# Fitting a nanobody to a surface of mixed chemistry

How can a protein grip a surface where carboxylates lie among aromatic and aliphatic side chains? Burying nonpolar groups is rewarding, but burying a charge without a partner is costly. Our target, a Photobacterium protein containing a regulator of ribonuclease activity B domain, poses this problem across a sheet, a helix and nearby loops.

Target sequence: MKFPHDSDGEVLNRLYQDGFEFSLPTTIEFMVDFNSWPPPDKAIYALQSEFGALEFYQPEDDCLGYVLFTISDILSYELVINTQAKASDLAQEFDGVCEAWGVFIDPYTLN

Starting nanobody: EVQLVESGGGLVQAGGSLRLSCVASGISRRIIYVAWYRQPPGNERDWVATIRHRRIEYADSVKGRFTVSRDNAKNTLYLQMNSLEPEDTATYYCWDPYILIWGQGTLVTVSS

Here is the predicted structure of the unmutated complex.
Amino acid sequence: MKFPHDSDGEVLNRLYQDGFEFSLPTTIEFMVDFNSWPPPDKAIYALQSEFGALEFYQPEDDCLGYVLFTISDILSYELVINTQAKASDLAQEFDGVCEAWGVFIDPYTLN
Amino acid sequence: EVQLVESGGGLVQAGGSLRLSCVASGISRRIIYVAWYRQPPGNERDWVATIRHRRIEYADSVKGRFTVSRDNAKNTLYLQMNSLEPEDTATYYCWDPYILIWGQGTLVTVSS
Repeated sequence: MKFPHDSDGEVLNRLYQDGFEFSLPTTIEFMVDFNSWPPPDKAIYALQSEFGALEFYQPEDDCLGYVLFTISDILSYELVINTQAKASDLAQEFDGVCEAWGVFIDPYTLN
Repeated sequence: EVQLVESGGGLVQAGGSLRLSCVASGISRRIIYVAWYRQPPGNERDWVATIRHRRIEYADSVKGRFTVSRDNAKNTLYLQMNSLEPEDTATYYCWDPYILIWGQGTLVTVSS
């Protein structure tokens, strides 16, 4: 058994099956979607204080705007779940939620 | 069920143009980044271009000839390929690094 059977576990399972190296730190991207744009200053300050530098991507067409932060660490299910939970806790009072994460995979090394 | 489906491939003369599409379905959130790859016959997949958070990067071999764009209302990514060369002959795939899925590919053949 590799990971839980939820949406985050499924992504981690695909990484495992594709030969991703979990024993080395990687840059993990997290996205906080906001139903209203821009996020209020209180939301920005809270996220910056917890996660550091933020990038801001305004809404386009039907897509919500989002705030991006990164963590450089060993990728694990617990890291993903705890980070999304913490970011959502900080953002939810301001119509923000963190439900998206990813690592950029260079498939040149995939079979 | 989440899927990526490429289309728009075909046979074209050297110097010609084609526009490929990558349509995403079954996704409840927007596609934030996608990469285009190509696999020449009998070879490994090569990176072509990436759109990541509205940043676009191209492989040196296609820079200036290929353009990536997105239509979020249609959940569609485009690869506009101009000034095609026989070396551009390949099956072209889109790749979603977030959910780790490939499309099935669309064949482009560039004749001299």

Numbering runs sequentially along each chain, without an antibody scheme. All structures and binding effects here are computed estimates that experiments would have to confirm. Each candidate is built from and compared with the current lead, initially the starting nanobody. Substitutions always belong to the binder.

## The binding loops at the helix and sheet

We begin with glutamate in place of Tyr33, proline in place of Ile99 and glutamine in place of Leu100. Tyr33 grazes the target's Glu29 and Phe104, the Ile99 backbone hydrogen-bonds to target Arg14, and Leu100 rests against target Val11, Arg14 and Leu15. The combination is predicted to be unfavorable for binding. No reliable pose emerges; charge repulsion or a proline-distorted loop could be responsible.

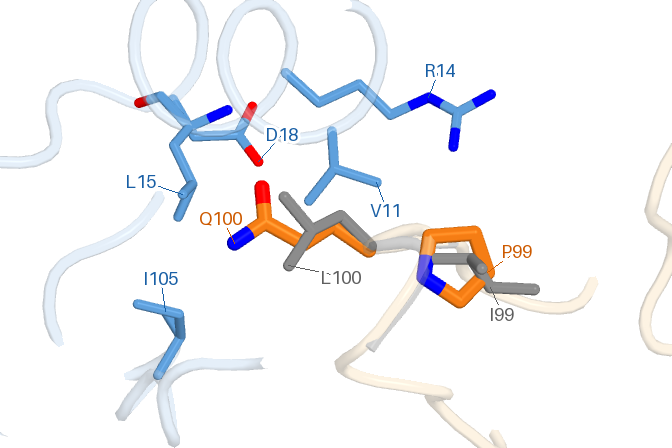
Glutamine at 100 and proline at 99, laid onto the earlier pose near target Val11, Arg14 and Leu15, with old side chains gray, new ones orange and target residues blue. Only one of the repeated predictions is pictured each time, with dashes for its possible hydrogen bonds; the text goes by what most predictions agree on, which may be fewer bonds.

Next comes methionine in place of Ile32, which lies against the target's Met31 and Tyr66. Once it is introduced, the modelled interaction persists essentially unaltered, and the lead stands. Methionine makes no lasting contact, suggesting that isoleucine's packing contributes little.

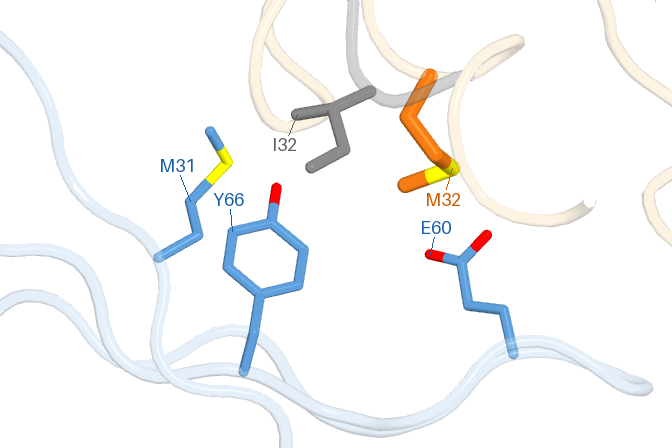
Methionine in place of Ile32, near target Met31 and Tyr66.

Consider proline in place of Arg54, whose contacts include the target's Tyr57, the Gln58 backbone and a salt bridge with Glu60. This candidate is predicted to bind more loosely. Its placement is uncertain, and because proline also constrains the backbone, we cannot conclude that the arginine is needed.

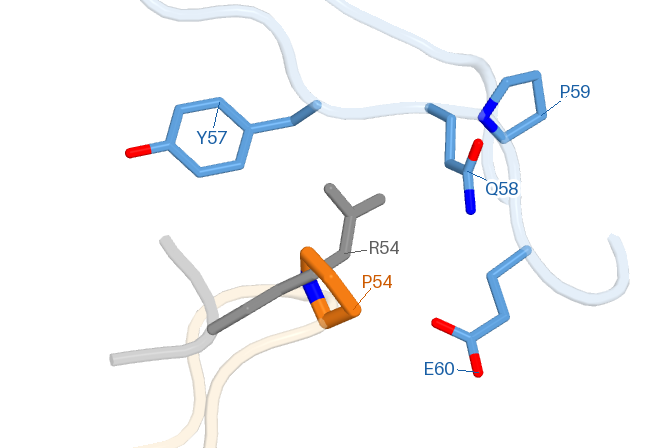
Proline in place of Arg54, near target Tyr57, Gln58 and Glu60.

Now take glutamate in place of both Tyr98 and Leu100, with leucine in place of Ile101. Tyr98 covers the target's Met31, Trp101 and Gly102, while Leu100 meets the helix and Ile101 brushes its Arg14. The calculation suggests poorer binding. No dependable pose results, plausibly because carboxylates are costly to bury against nonpolar surface.

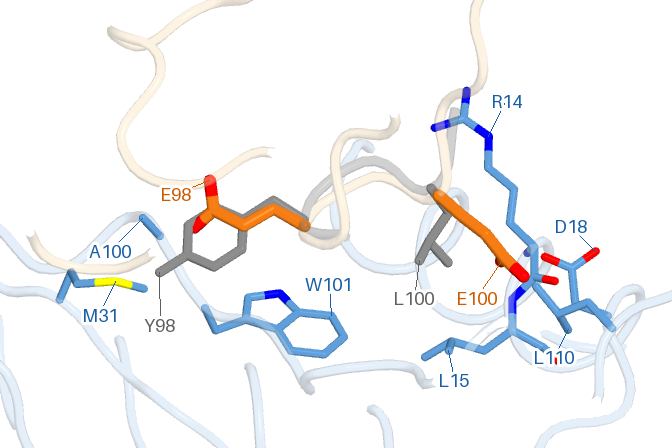
Glutamates at 98 and 100, laid onto the earlier pose near target Leu15, Met31 and Trp101.

Another candidate has proline in place of Arg52, lysine in place of Arg55 and valine in place of the helix-facing Leu100. The arginines form salt bridges with target Glu29 and Glu55, respectively. With these substitutions, predicted affinity falls. The pose is again unresolved; losing the Glu29 pairing while stiffening CDR2 is one possible cause.

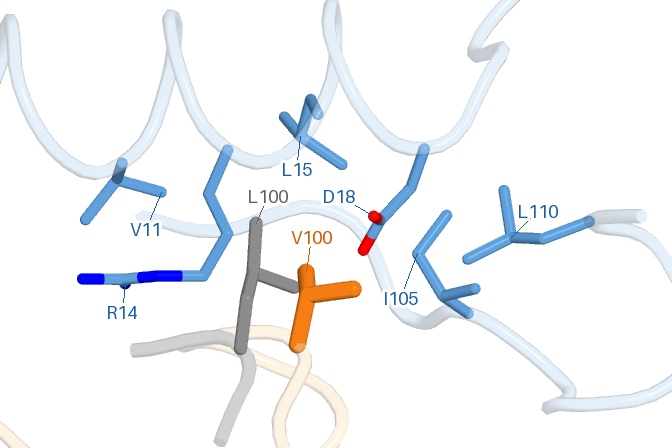
Valine in place of Leu100, near target Val11, Arg14 and Leu15.

We turn to tyrosine in place of Glu57, alanine in place of Pro97 and histidine in place of Leu100. Glu57 has no stable contact, Pro97 touches target Phe104, and Leu100 lies on the helix. The set is predicted to be strongly favorable and becomes the current lead. His100 packs against target Arg14 and Leu15 and hydrogen-bonds to Asp18, while the other two make no lasting contact. That bond, a relaxed CDR3 or reduced negative charge could each help.

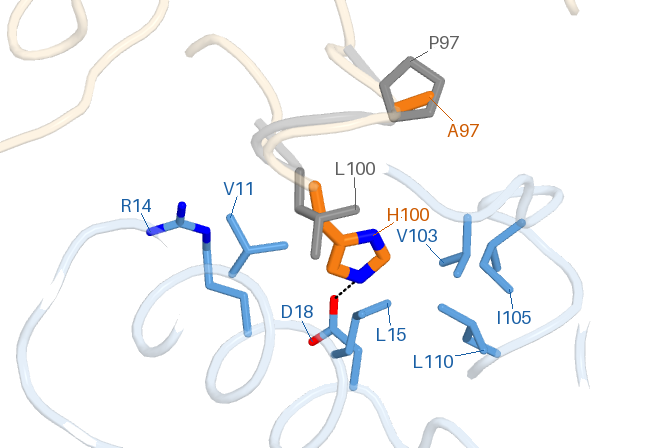
Histidine at 100 and alanine at 97, near target Arg14, Leu15, Asp18 and Ile105.

## The surface around the target's Met31

Try phenylalanine in place of Ile32, still against target Met31 and Tyr66. Once it is introduced, the computed interaction stays about the same, so it is not retained. The ring keeps both contacts and reaches target Ala100, but extra contact evidently need not improve the prediction.

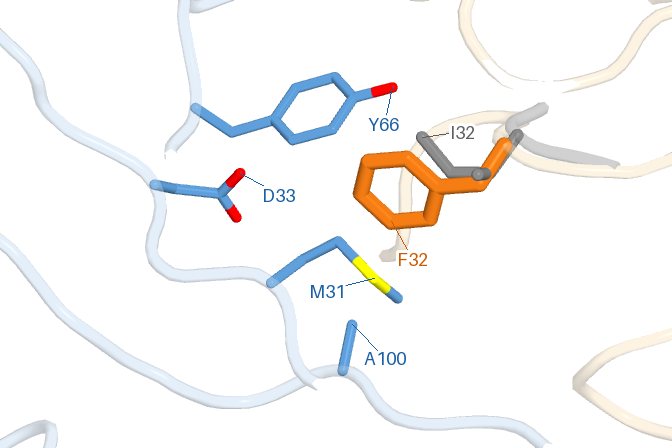
Phenylalanine in place of Ile32, near target Met31, Tyr66 and Ala100.

Next are glutamine in place of Arg29, arginine in place of Tyr33 and aspartate in place of Tyr98. Here Arg29 hydrogen-bonds to the target's Trp101 backbone, Tyr33 skims target Phe104, and Tyr98 covers the Met31 patch while hydrogen-bonding to target Glu29. Looser binding is predicted. In a shifted pose, Arg33 pairs with target Glu29, but Gln29 and Asp98 scarcely reach the target. Losing the ring at 98 may outweigh the new salt bridge.

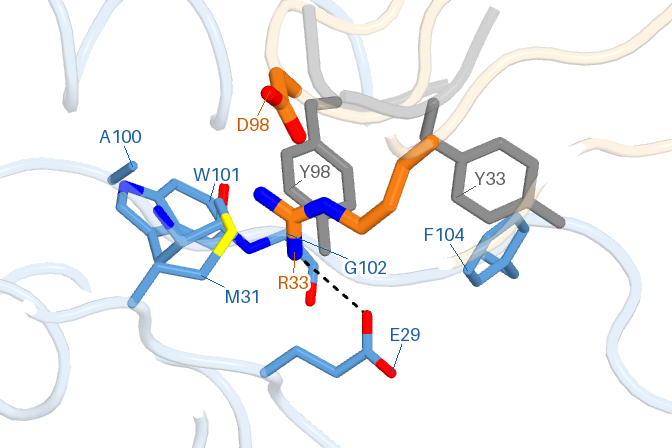
Arginine at 33 and aspartate at 98, near target Glu29, Met31 and Trp101.

Now combine phenylalanine in place of Ile32, glutamate in place of Arg54 and glutamine in place of Ile99. The old residues engage, respectively, the target's Met31 and Tyr66, its Tyr57 and Glu60 region, and its Arg14. The calculation suggests better binding, and this becomes the current lead. The pose shifts, Phe32 again reaches target Ala100, and Gln99 adds a second hydrogen bond to Arg14. Glu54 touches target Tyr57 but sits near the like-charged Glu60, a cost apparently tolerated. Phenylalanine alone is neutral, so the gain probably involves the other substitutions.

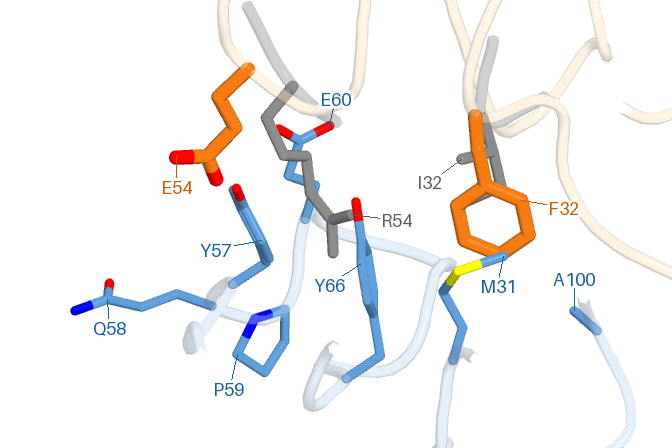
Glutamate at 54 and phenylalanine at 32, near target Met31, Tyr57, Glu60 and Tyr66.

## CDR1 and its neighbors

Take lysine in place of Arg30, arginine in place of Tyr33 and asparagine in place of Tyr57. Arg30 pairs with target Asp33 and contacts Cys63, Leu64 and Tyr66; Tyr33 engages target Ile105; and the binder's Tyr57 now rests on target Pro107 and Tyr108. With these substitutions, predicted affinity falls sharply. The pose shifts, Lys30 keeps only Cys63, and Asn57 disengages, although Arg33 pairs with target Glu29. Lysine may be unable to reproduce the guanidinium group's broad contacts, but its effect is not isolated.

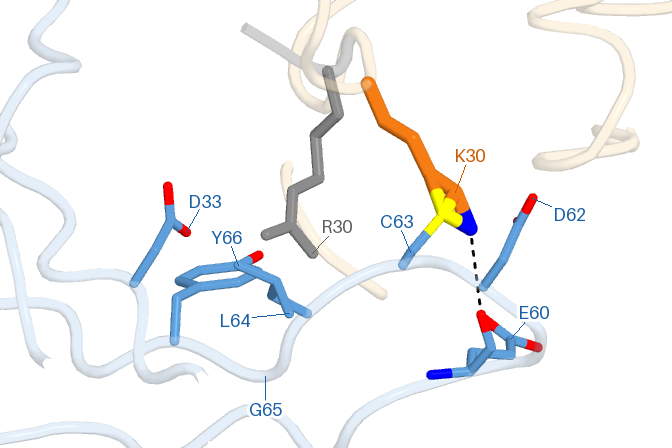
Lysine in place of Arg30, near target Asp33, Cys63, Leu64 and Tyr66.

Consider glutamate in place of Arg29, which now only brushes the target's Glu99 and Ala100. This is predicted to be strongly unfavorable. The glutamate finds no steady partner, and the binder shifts, losing contacts at its Phe32 and Tyr57. Arginine's sparse contacts cannot explain so large an effect; repulsion from the acidic target might.

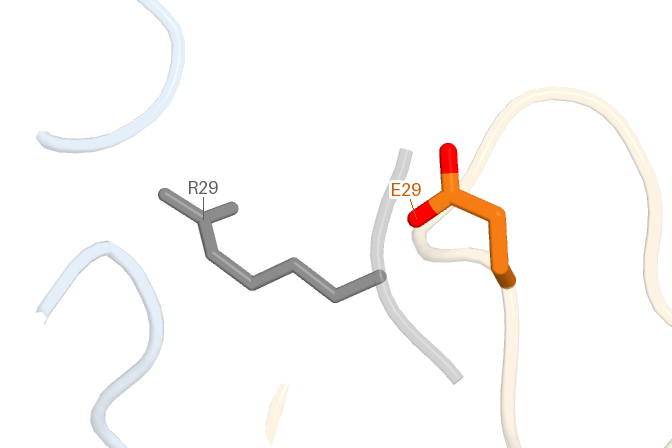
Glutamate in place of Arg29, with the old binder laid onto the new pose and no target residue close enough to draw.

Next is asparagine in place of Tyr33, which packs against target Ile105 and hydrogen-bonds to its backbone. The modelled interaction persists much as before, and the lead is kept. Asn33 and the binder's Tyr57 lose touch with the target, while framework Tyr37 and Trp47 gain contact with target Pro107, perhaps compensating.

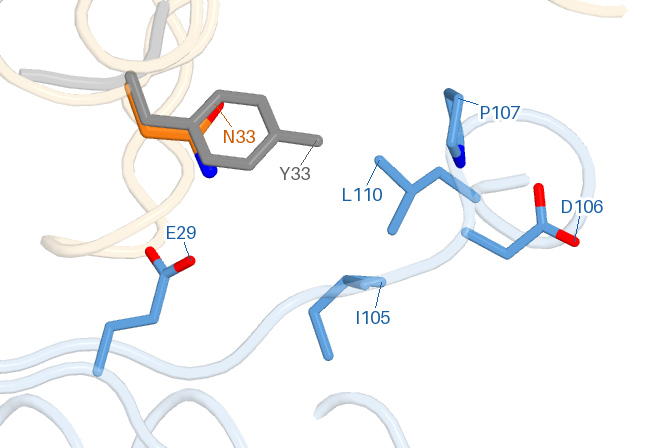
Asparagine in place of Tyr33, near target Glu29, Ile105 and Pro107.

Another candidate carries glycine in place of Arg29, valine in place of Tyr33 and phenylalanine in place of Tyr98. These residues respectively graze target Glu99 and Ala100, engage Ile105, and cover the Met31 patch with a hydrogen bond to Glu29. It is predicted to bind more loosely. Gly29 makes no steady contact, Val33 touches target Phe104, and Phe98 preserves the packing without the hydrogen bond. The missing hydroxyl or the lost positive charge could matter.

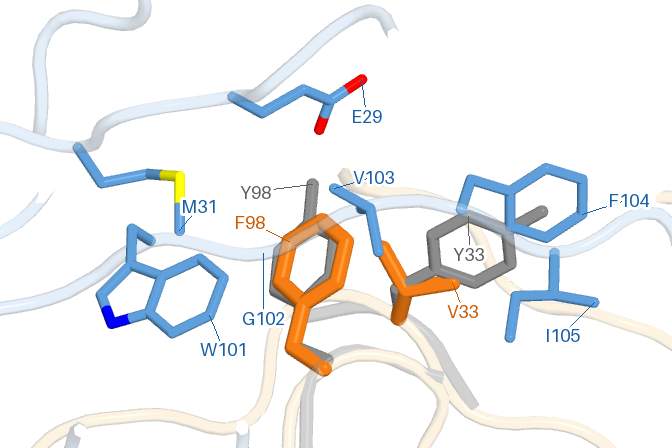
Phenylalanine at 98 and valine at 33, near target Glu29, Met31, Trp101 and Phe104.

Now take asparagine in place of Arg29, leucine in place of Arg30 and tryptophan in place of Ala97. Arg30 holds the target's Asp33 region, whereas Arg29 makes only glancing contact and Ala97 skims target Ile105. The calculation suggests much poorer binding. The binder docks differently, with Trp97 around target Glu60 and Tyr66, Asn29 at the Trp101 backbone and Leu30 disengaged. Added bulk and the loss of two positive charges may both disfavor the earlier fit.

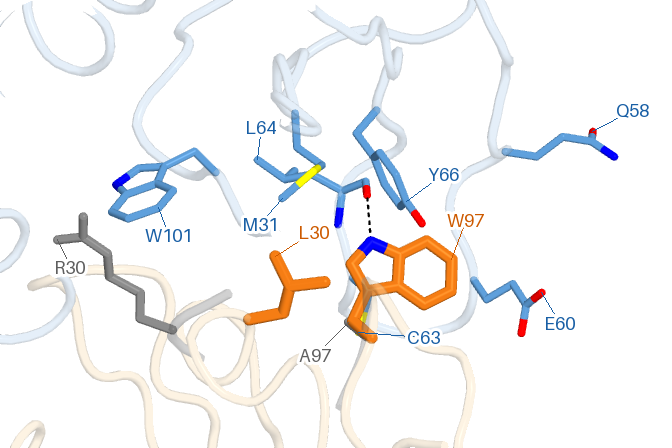
Tryptophan at 97 and leucine at 30, with the old binder laid onto the new pose near target Glu60, Cys63 and Tyr66.

Then come leucine in place of both Phe32 and Tyr33, and tryptophan in place of Arg52. Phe32 contacts target Met31, Tyr66 and Ala100, Tyr33 meets Ile105, and Arg52 pairs with Glu29 beside Phe104. With these substitutions, predicted affinity falls. Leu32 keeps Met31 and Tyr66, Leu33 disengages, and Trp52 retains both partners but offers Glu29 only a neutral hydrogen bond. Positions 32 and 33 tolerate other single substitutions, so the lost salt bridge is the likeliest cause.

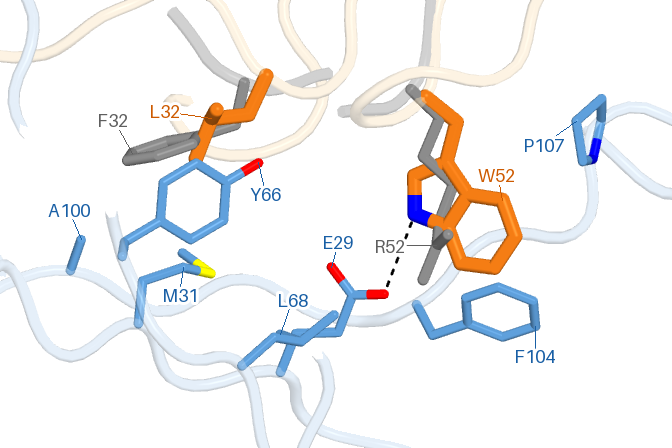
Tryptophan at 52 and leucine at 32, near target Glu29, Met31, Tyr66 and Phe104.

## CDR3 against the helix

Consider alanine in place of His100, which lies against target Arg14, Leu15 and Asp18 and hydrogen-bonds to the last. This is predicted to be favorable and becomes the current lead. Alanine touches only Leu15, while the binder's His53 regains a hydrogen bond to target Glu29 and Trp47 reaches target Pro107. A smaller side chain may let the binder settle better, and the histidine's hydrogen bond appears dispensable.

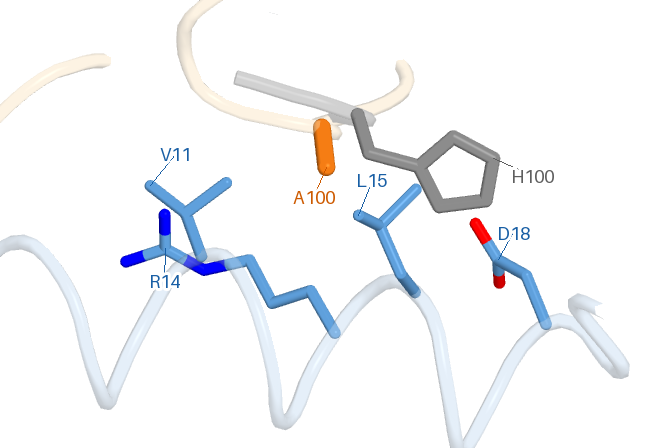
Alanine in place of His100, near target Arg14, Leu15 and Asp18.

## What the target asks of a binder

This last lead is the best design overall, with a confidently modelled interface and far better predicted binding than the start. It carries forward Phe32, Glu54, Tyr57, Ala97, Gln99 and Ala100.

Final nanobody: EVQLVESGGGLVQAGGSLRLSCVASGISRRIFYVAWYRQPPGNERDWVATIRHERIYYADSVKGRFTVSRDNAKNTLYLQMNSLEPEDTATYYCWDAYQAIWGQGTLVTVSS

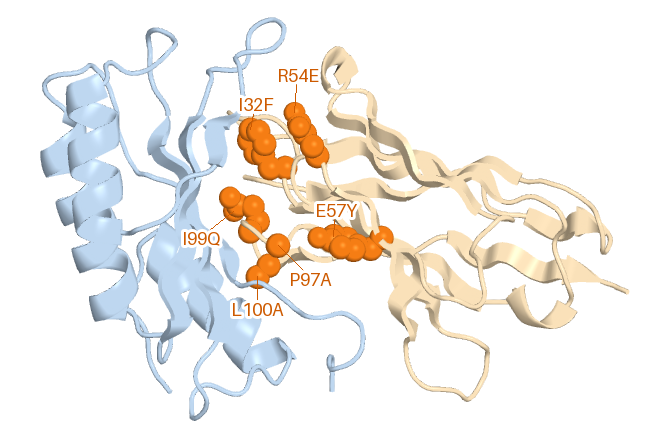
The final complex, with the target pale blue, the binder pale orange and side chains that differ from the start as orange spheres.

The predictions favor a polar center bordered by aromatic packing. The binder's Arg52, His53 and Tyr98 converge on target Glu29, supplying a positive charge and hydrogen bonds, while Arg55 pairs with target Glu55. Binder Tyr98 and Phe32 cover target Met31, and Trp47 and Trp95 pack against the target loop running from Ile105 to Tyr108. At the helix, the favored binder has small alanine at 100 and a backbone hydrogen bond from 99 to target Arg14.

The predictions also favor keeping the binder's Arg29 and Arg30, despite their sparse final contacts, while positions 32 and 33 allow some variety. The clearest things to avoid are glutamate at 29 and proline at 54. Acidic residues at 98, proline at 52 or 99, tryptophan at 52 or 97 and arginine at 33 also warrant caution, though that evidence comes only from combined substitutions.